# Reading a nanobody interface through its mutations

The target is a bacterial histidine triad nucleotide-binding protein: MGCLFCNIINGKTPATKVYEDDTVFAFEDIHPQAPVHVLIVPKIHAERIEDLNSNNSFMMADVFLAVKEVAKIKGIDQKGYRVIINNGKSSGQVIWHIHVHVLGGKDNLGPMLLR

The starting binder is a nanobody: QVQLQESGGGLVQPGGSLRLSCIASGRTFSIALVGWFRQVPGKERTFVSGITLAKGTTYYVNSVKGRFTISRDRAKNTVYLQMNSLKPEDTAVYYCAAFERGGPTTYWGQGTQVTVSS

Structure prediction before any mutation:
Amino acid sequence: MGCLFCNIINGKTPATKVYEDDTVFAFEDIHPQAPVHVLIVPKIHAERIEDLNSNNSFMMADVFLAVKEVAKIKGIDQKGYRVIINNGKSSGQVIWHIHVHVLGGKDNLGPMLLR
Amino acid sequence: QVQLQESGGGLVQPGGSLRLSCIASGRTFSIALVGWFRQVPGKERTFVSGITLAKGTTYYVNSVKGRFTISRDRAKNTVYLQMNSLKPEDTAVYYCAAFERGGPTTYWGQGTQVTVSS
């Protein structure tokens, strides 16, 4: 059984593409939690942050640069947005491929960190 | 399904140059990026330089910027690492690696020794 996000990257499973380059793929979340909710994934597969090492960590720079491109494409770069990585079971990660959520398109996304 | 063969290593004096080659064969259309890594005995293999196969975007660690140049010849399925101004600390086994597009697999070559000493 293959990875859902690898299947999306390779065109085996449909998704609404937002951005793609040689190392990164970005697509719409099918259950959006904000007017803009995009998932950004490295094309090189790693399940969790703990799987990053000196051989593959360079890909995360590309992922964060793609956040800028997605924010521009979606028109949220000036107003601001939230970037979330859910890492591991306790955070609610269910797809075992590192992915970054970009959430935006509202005046106030509300707090995630309580005082 | 992807085989990598490195060549071009050897013994060179400080300040000298070498050109490494990595020839890929097999199902190479599934590869997003080729990189060069190096390893000294007793230490982890570390990233040196990489190039994406579609657009040719290049990556370098800071310690080699300005001295090393990565390039590719798409017709020959070959990636090169031109290493200039070599220093003793560049001494290592150099490995070529190919990273699968949309998958977990990394293919490695057998390595080629680079030795920089007087």

The site spans helices, loops and a strand of the target. Its Ile44 and Phe58 offer hydrophobic surface, Glu20, Asp22 and Asp62 carry negative charge, and Lys43 and His45 present backbone for hydrogen bonding. The nanobody meets it with its three binding loops, CDR1 to CDR3, and part of its framework.

All structures and binding effects here are computed, and none has been measured in a lab. Numbering runs sequentially along each chain, with no antibody scheme. Each step mutates the working design, meaning the best-ranked binder so far.

## Step 1

Q: What happens when CDR2 takes two mutations, threonine 52 to glutamine and tyrosine 59 to leucine?

A: The pair ranks worse and is dropped. Binder Thr52 and Tyr59 hydrogen-bond to target Asp22 and Asp62, respectively. The variant has no reliable pose, but losing two hydroxyls suited to acidic partners is a plausible cost.

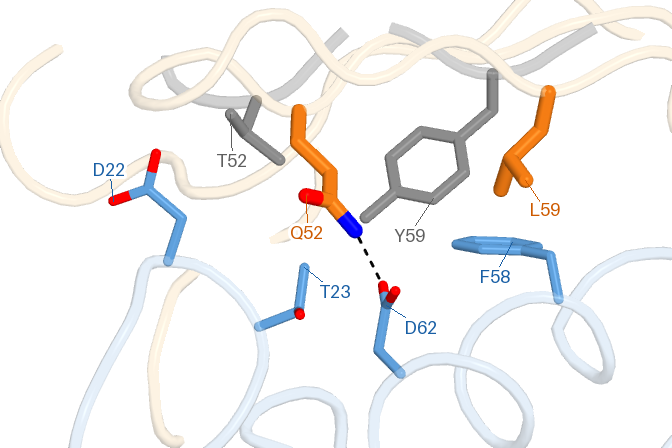
Threonine 52 to glutamine and tyrosine 59 to leucine, with old side chains gray, new ones orange, and target Asp22, Phe58 and Asp62 blue. Each close-up shows one of several predicted models, with close polar atoms joined by dashes; only those that persist from model to model count as bonds in the text.

## Step 2

Q: How does lysine 55 to glycine, also in CDR2, fare?

A: Predicted affinity is about the same, and the lysine stays. Glycine gives up packing against target Asp22 but keeps the backbone hydrogen bond to it, suggesting that the side chain adds little.

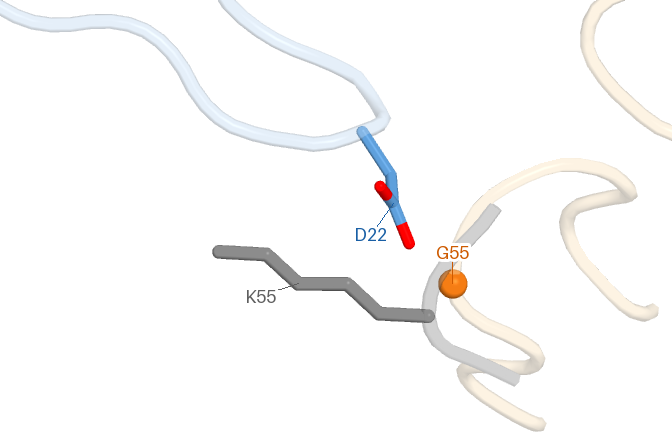
Lysine 55 to glycine beside target Asp22.

## Step 3

Q: What about alanine 32 to isoleucine in CDR1, with tyrosine 59 to serine?

A: This is a predicted gain, and both mutations carry forward. Binder Ala32 only grazes target Asp22, whereas isoleucine packs against target Lys43, whose long hydrocarbon stem can suit a nonpolar neighbor. Serine loses the tyrosine's bond to target Asp62. The new packing may outweigh that loss, though the pair cannot establish this.

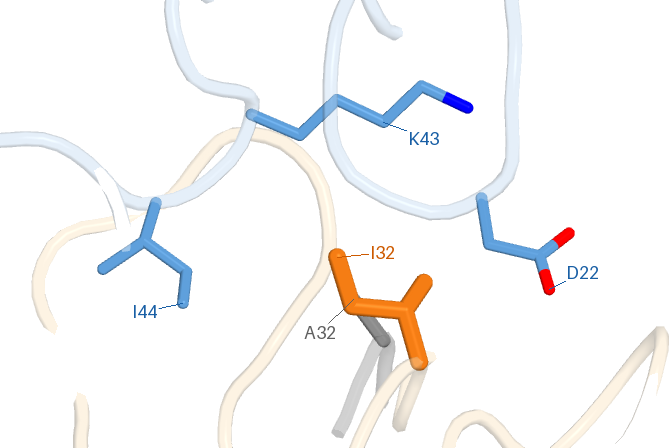
Alanine 32 to isoleucine near target Asp22, Lys43 and Ile44.

## Step 4

Q: What follows from isoleucine 32 to leucine, plus arginine 101 to isoleucine in CDR3?

A: Predicted affinity is lower, so neither is kept. Binder Arg101 forms a salt bridge with target Glu20 and a hydrogen bond to the backbone of target Ile9. An isoleucine side chain can make neither, a possible explanation, although the variant's placement is uncertain.

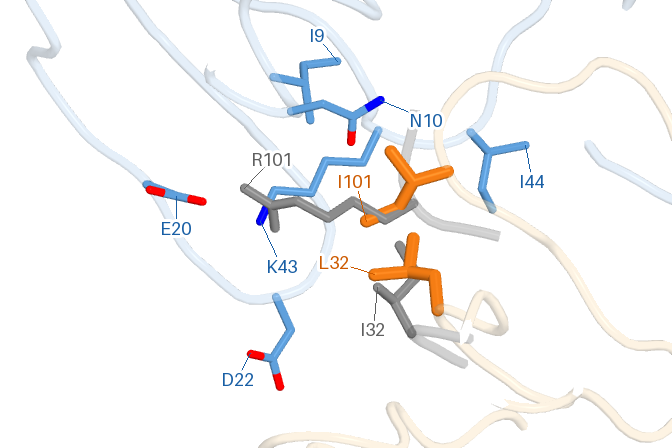
Isoleucine 32 to leucine and arginine 101 to isoleucine, with target Ile9, Glu20 and Lys43.

## Step 5

Q: What does proline 104 to glycine do in CDR3?

A: The modelled interaction gets stronger, and glycine joins the working design. Proline's packing against target His45 disappears, but binder Gly102 gains a backbone hydrogen bond with that histidine, and framework Phe37 reaches target Phe58. A more flexible loop may allow this resettling.

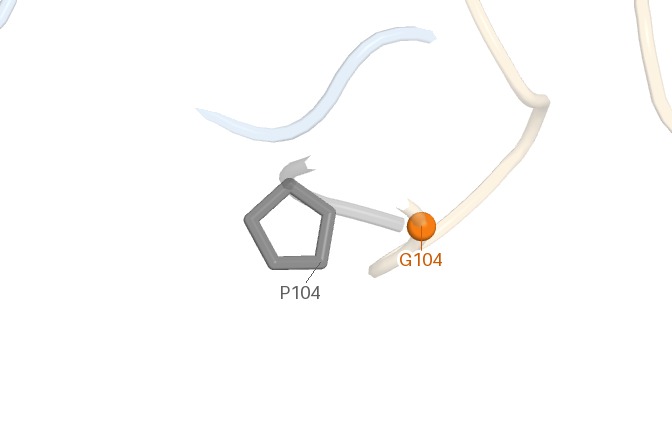
Proline 104 to glycine, with the old binder laid onto the new pose.

## Step 6

Q: How do isoleucine 32 to leucine and leucine 33 to isoleucine work together in CDR1?

A: The swap ranks worse and is set aside. The two positions keep their contacts with target Lys43 and Phe58, and binder Ile33 adds target Thr23. Elsewhere, binder Glu44 stops packing against target Ser54. These small shifts do not clearly explain the result.

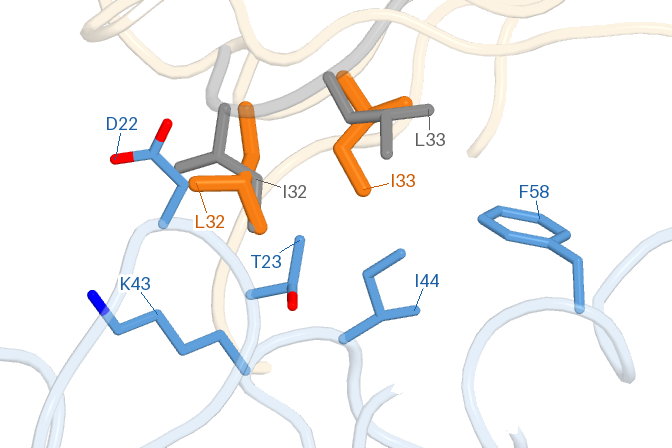
Isoleucine 32 to leucine and leucine 33 to isoleucine, with target Thr23, Lys43 and Phe58.

## Step 7

Q: What comes of threonine 52 to aspartate with glycine 102 to alanine?

A: A large predicted loss rules them out, and no dependable pose emerges. Aspartate would put negative charge beside target Asp22. Alanine might hinder the close approach that lets binder Gly102 bond to the backbone of target Lys43 and His45.

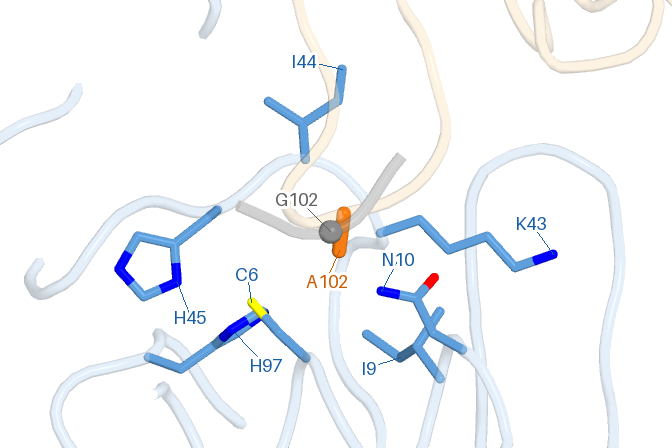
Glycine 102 to alanine among target Asn10, Lys43 and His45.

## Step 8

Q: And isoleucine 32 to lysine with threonine 52 to isoleucine?

A: This variant ranks far worse and is discarded. Its position on the target is unresolved, but lysine would bring a like charge toward target Lys43, while isoleucine lacks threonine's hydroxyl for bonding to target Asp22. Either could hurt.

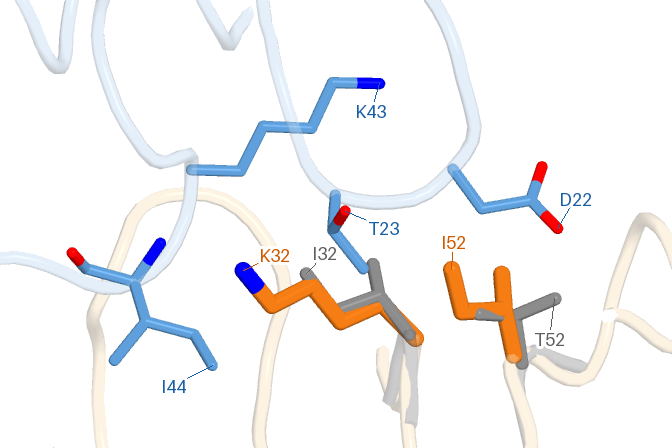
Isoleucine 32 to lysine and threonine 52 to isoleucine, laid onto the earlier design's pose near target Asp22 and Lys43.

## Step 9

Q: What is the effect of alanine 54 to lysine in CDR2 and phenylalanine 99 to serine in CDR3?

A: Predicted affinity is much lower, and the working design stands. Binder Ala54 hardly meets target Asp22, while binder Phe99 rests against target Ile44 and Phe58. Small, polar serine probably leaves that hydrophobic patch uncovered, though there is no trustworthy pose to check.

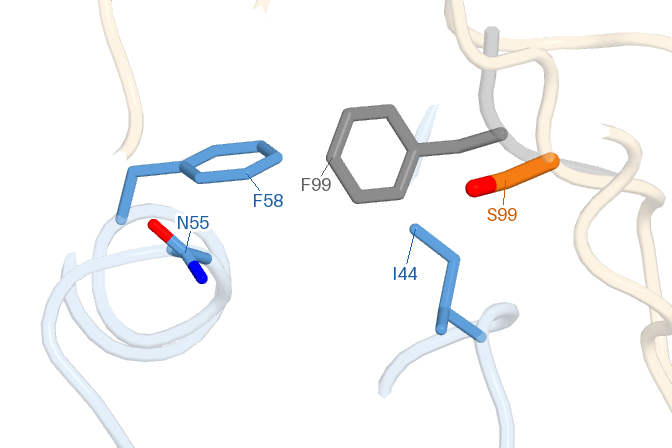
Phenylalanine 99 to serine near target Ile44, Asn55 and Phe58.

## Step 10

Q: How does phenylalanine 99 to tryptophan compare?

A: It is predicted to bind more weakly, so phenylalanine stays. Tryptophan still contacts target Ile44 and Phe58, and CDR3 gains contacts with target Lys43 and His45. However, binder Phe37 loses target Phe58, and binder Glu44 loses target Ser54. The larger ring may nudge the framework away.

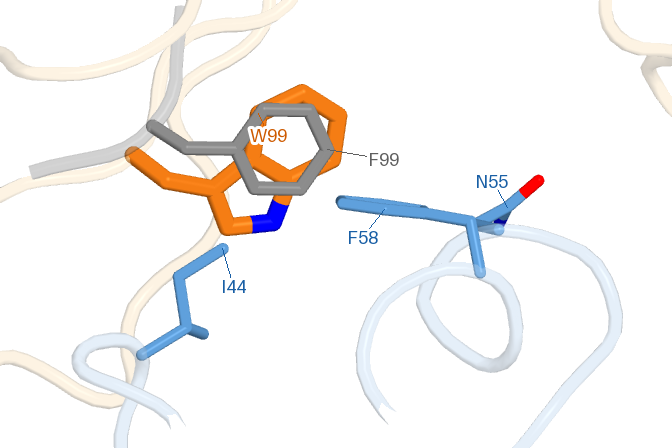
Phenylalanine 99 to tryptophan near target Ile44, Asn55 and Phe58.

## Step 11

Q: What happens with isoleucine 32 to leucine alongside threonine 57 to lysine in CDR2?

A: Predicted affinity is higher, and both are adopted. Leucine keeps the packing against target Lys43 and adds target Ile44. Where threonine merely brushes target Asp22, lysine forms salt bridges with target Asp21 and Asp62. Positive charge suits this acidic surface, but either mutation could contribute.

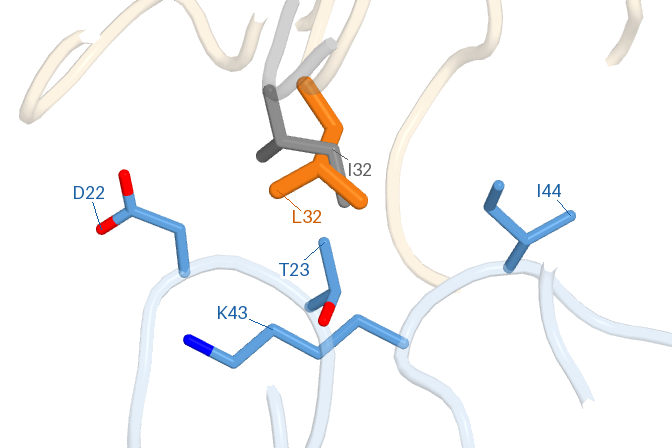
Isoleucine 32 to leucine beside target Asp22, Lys43 and Ile44.

## Step 12

Q: Where do alanine 54 to tyrosine and phenylalanine 99 to isoleucine lead?

A: The modelled interaction gets far weaker, so both are dropped. The complex cannot be placed reliably. Isoleucine may cover target Ile44 and Phe58 less well than a flat ring does, or tyrosine may crowd target Asp22.

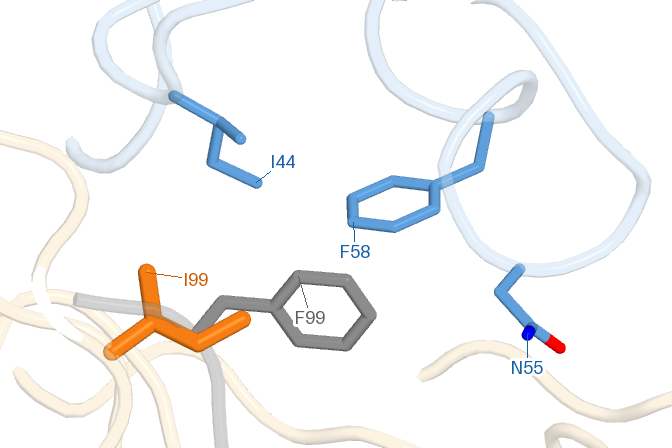
Phenylalanine 99 to isoleucine near target Ile44, Asn55 and Phe58.

## Step 13

Q: What about two reversions, serine 59 to tyrosine and glycine 104 to proline?

A: Together they rank better and enter the working design. Neither outgoing residue holds a steady contact. Tyrosine hydrogen-bonds to target Asp62 and packs against target Phe58, while proline again meets target His45. Binder Phe99 spreads onto target Asn55, Asn56 and Met59, although some contacts lapse, including binder Leu32 with target Ile44.

Removing this proline ranks better in step 5, so its value may depend on its surroundings, or the tyrosine may be covering its cost.

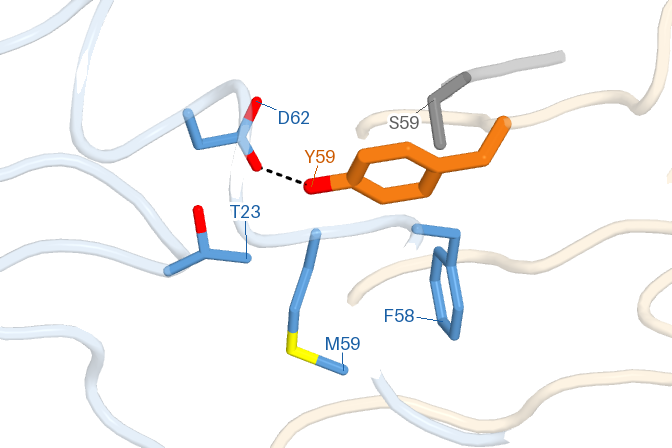
Serine 59 to tyrosine with target Phe58, Met59 and Asp62.

## Step 14

Q: What does another reversion, leucine 32 to alanine, do?

A: It brings a large predicted loss, and leucine is retained. Alanine no longer reaches target Lys43 and scarcely touches target Asp22, while binder Phe99 loses target Met59. This lone mutation isolates position 32, where nonpolar reach appears to matter.

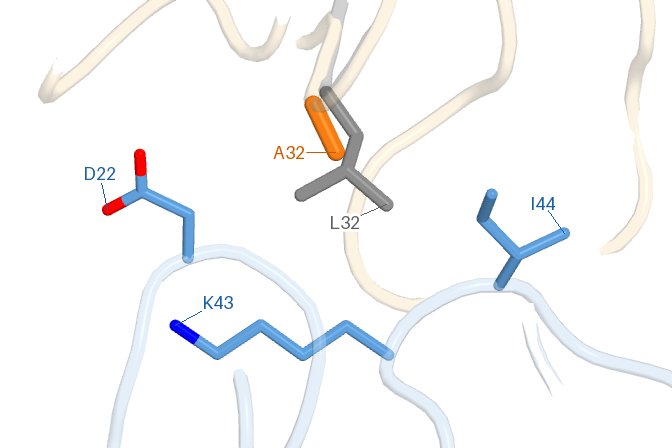
Leucine 32 to alanine near target Asp22, Lys43 and Ile44.

## Step 15

Q: How does CDR3 respond to arginine 101 to phenylalanine and glycine 103 to serine?

A: The variant ranks far worse and is not kept. Phenylalanine packs against target Cys6, Ile9, Asn10 and Lys43, but forfeits arginine's hydrogen bonds and its salt bridge to target Glu20. Serine loses glycine's backbone bond to target His45, and packing around target Phe58 thins. The added packing seemingly cannot repay these losses.

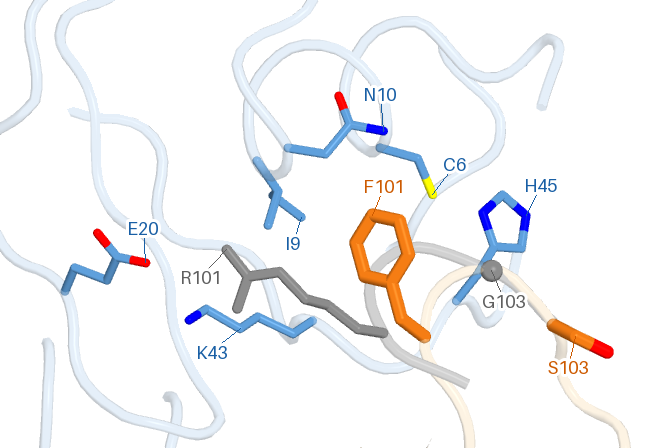
Arginine 101 to phenylalanine and glycine 103 to serine, with target Ile9, Glu20 and His45.

## Step 16

Q: What about phenylalanine 99 to arginine alone?

A: Predicted affinity is far lower, leaving the working design unchanged. Arginine keeps target Ile44 but loses target Asn55, Asn56, Phe58 and Met59. Binder Gly103 and Pro104 also let go of target His45. A flexible, charged chain probably fits this patch poorly.

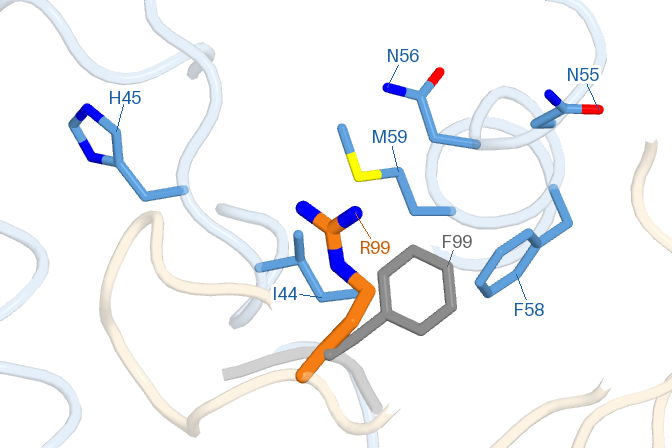
Phenylalanine 99 to arginine among target Ile44, His45, Phe58 and Met59.

## Step 17

Q: What results from leucine 33 to proline with glycine 102 to lysine?

A: The variant is predicted to bind much more weakly and is dropped. With no settled pose, the causes are conjecture. Proline could distort CDR1 where leucine contacts target Phe58 and Met59, and lysine could disrupt glycine's backbone bonds to target Asn10 and Lys43.

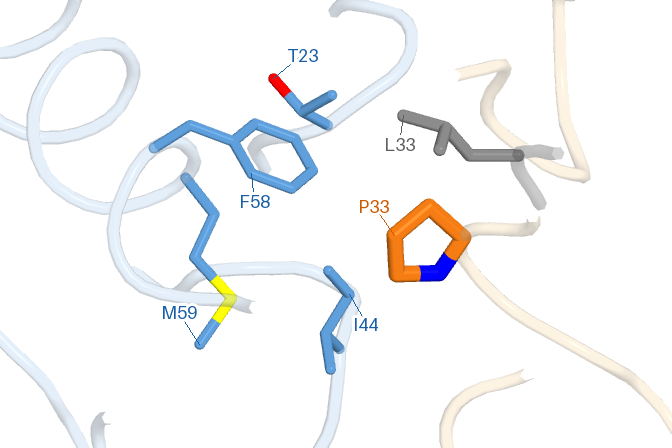
Leucine 33 to proline near target Phe58 and Met59.

## Step 18

Q: How do threonine 52 to tyrosine and glycine 102 to phenylalanine fare?

A: They rank far worse, and neither carries forward. Both put rings where small residues make close hydrogen bonds, threonine to target Asp22 and glycine to target Asn10 and Lys43. Crowding is plausible, though the variant's geometry is uncertain.

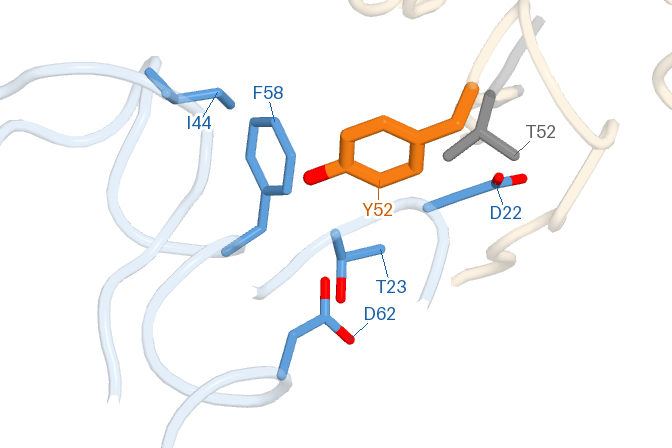
Threonine 52 to tyrosine near target Asp22, Thr23 and Phe58.

## Step 19

Q: What if leucine 32 to tryptophan accompanies threonine 52 to tyrosine?

A: The predicted loss is large, and the working design stands. No convincing pose is found. Tryptophan may be too bulky for leucine's place against target Lys43, and tyrosine may overshoot threonine's bond to target Asp22.

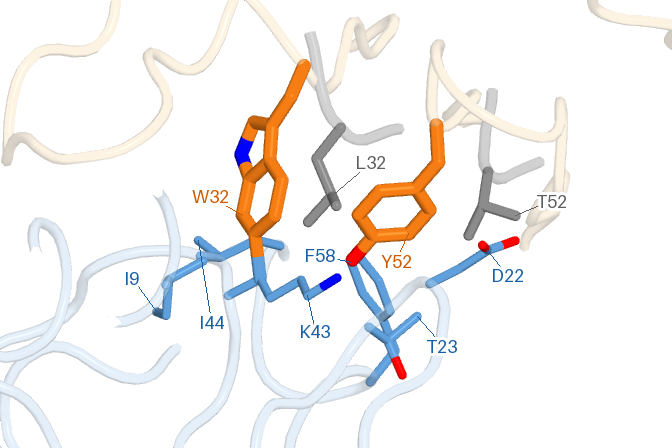
Leucine 32 to tryptophan and threonine 52 to tyrosine, with target Asp22, Lys43 and Ile44.

## The final design

The best design comes from step 13: QVQLQESGGGLVQPGGSLRLSCIASGRTFSILLVGWFRQVPGKERTFVSGITLAKGKTYYVNSVKGRFTISRDRAKNTVYLQMNSLKPEDTAVYYCAAFERGGPTTYWGQGTQVTVSS

It ranks far better than the start and has a confidently predicted interface, yet differs only by alanine 32 to leucine and threonine 57 to lysine.

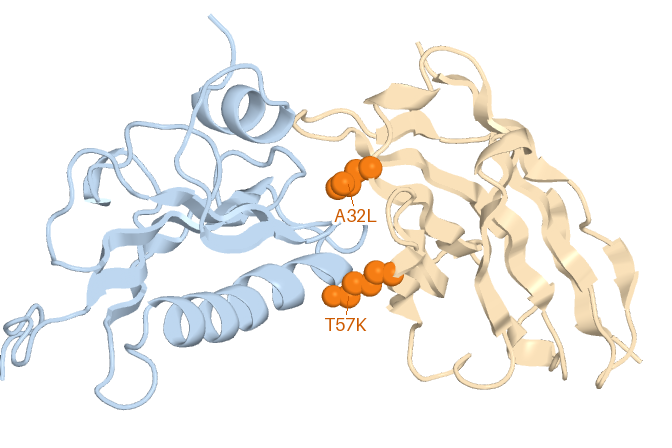
The final complex, with the target pale blue, the binder pale orange, and side chains that differ from the start as orange spheres.

## What this target wants

The predictions most clearly favor phenylalanine at binder position 99, covering target Ile44 and Phe58, and a medium-sized nonpolar side chain such as leucine at 32, against target Lys43. Single mutations support both. Binder Leu33 and Phe47 add to the packing around target Phe58.

The target's acids appear to want hydrogen-bond donors and positive charge: binder Thr52 for Asp22, binder Lys57 and Tyr59 for Asp62, and binder Arg101 for Glu20. Glycines at binder positions 102 and 103 seem to let CDR3 pair with the target's backbone. These preferences rest on paired mutations and are less certain.

The predictions argue against replacing binder Phe99, even with a larger ring, and against shrinking position 32 to alanine. More tentatively, they discourage bulk at 52, 102 or 103, like charges facing target Asp22 or Lys43, and trading the polar bonds of binder Arg101 for hydrophobic contact.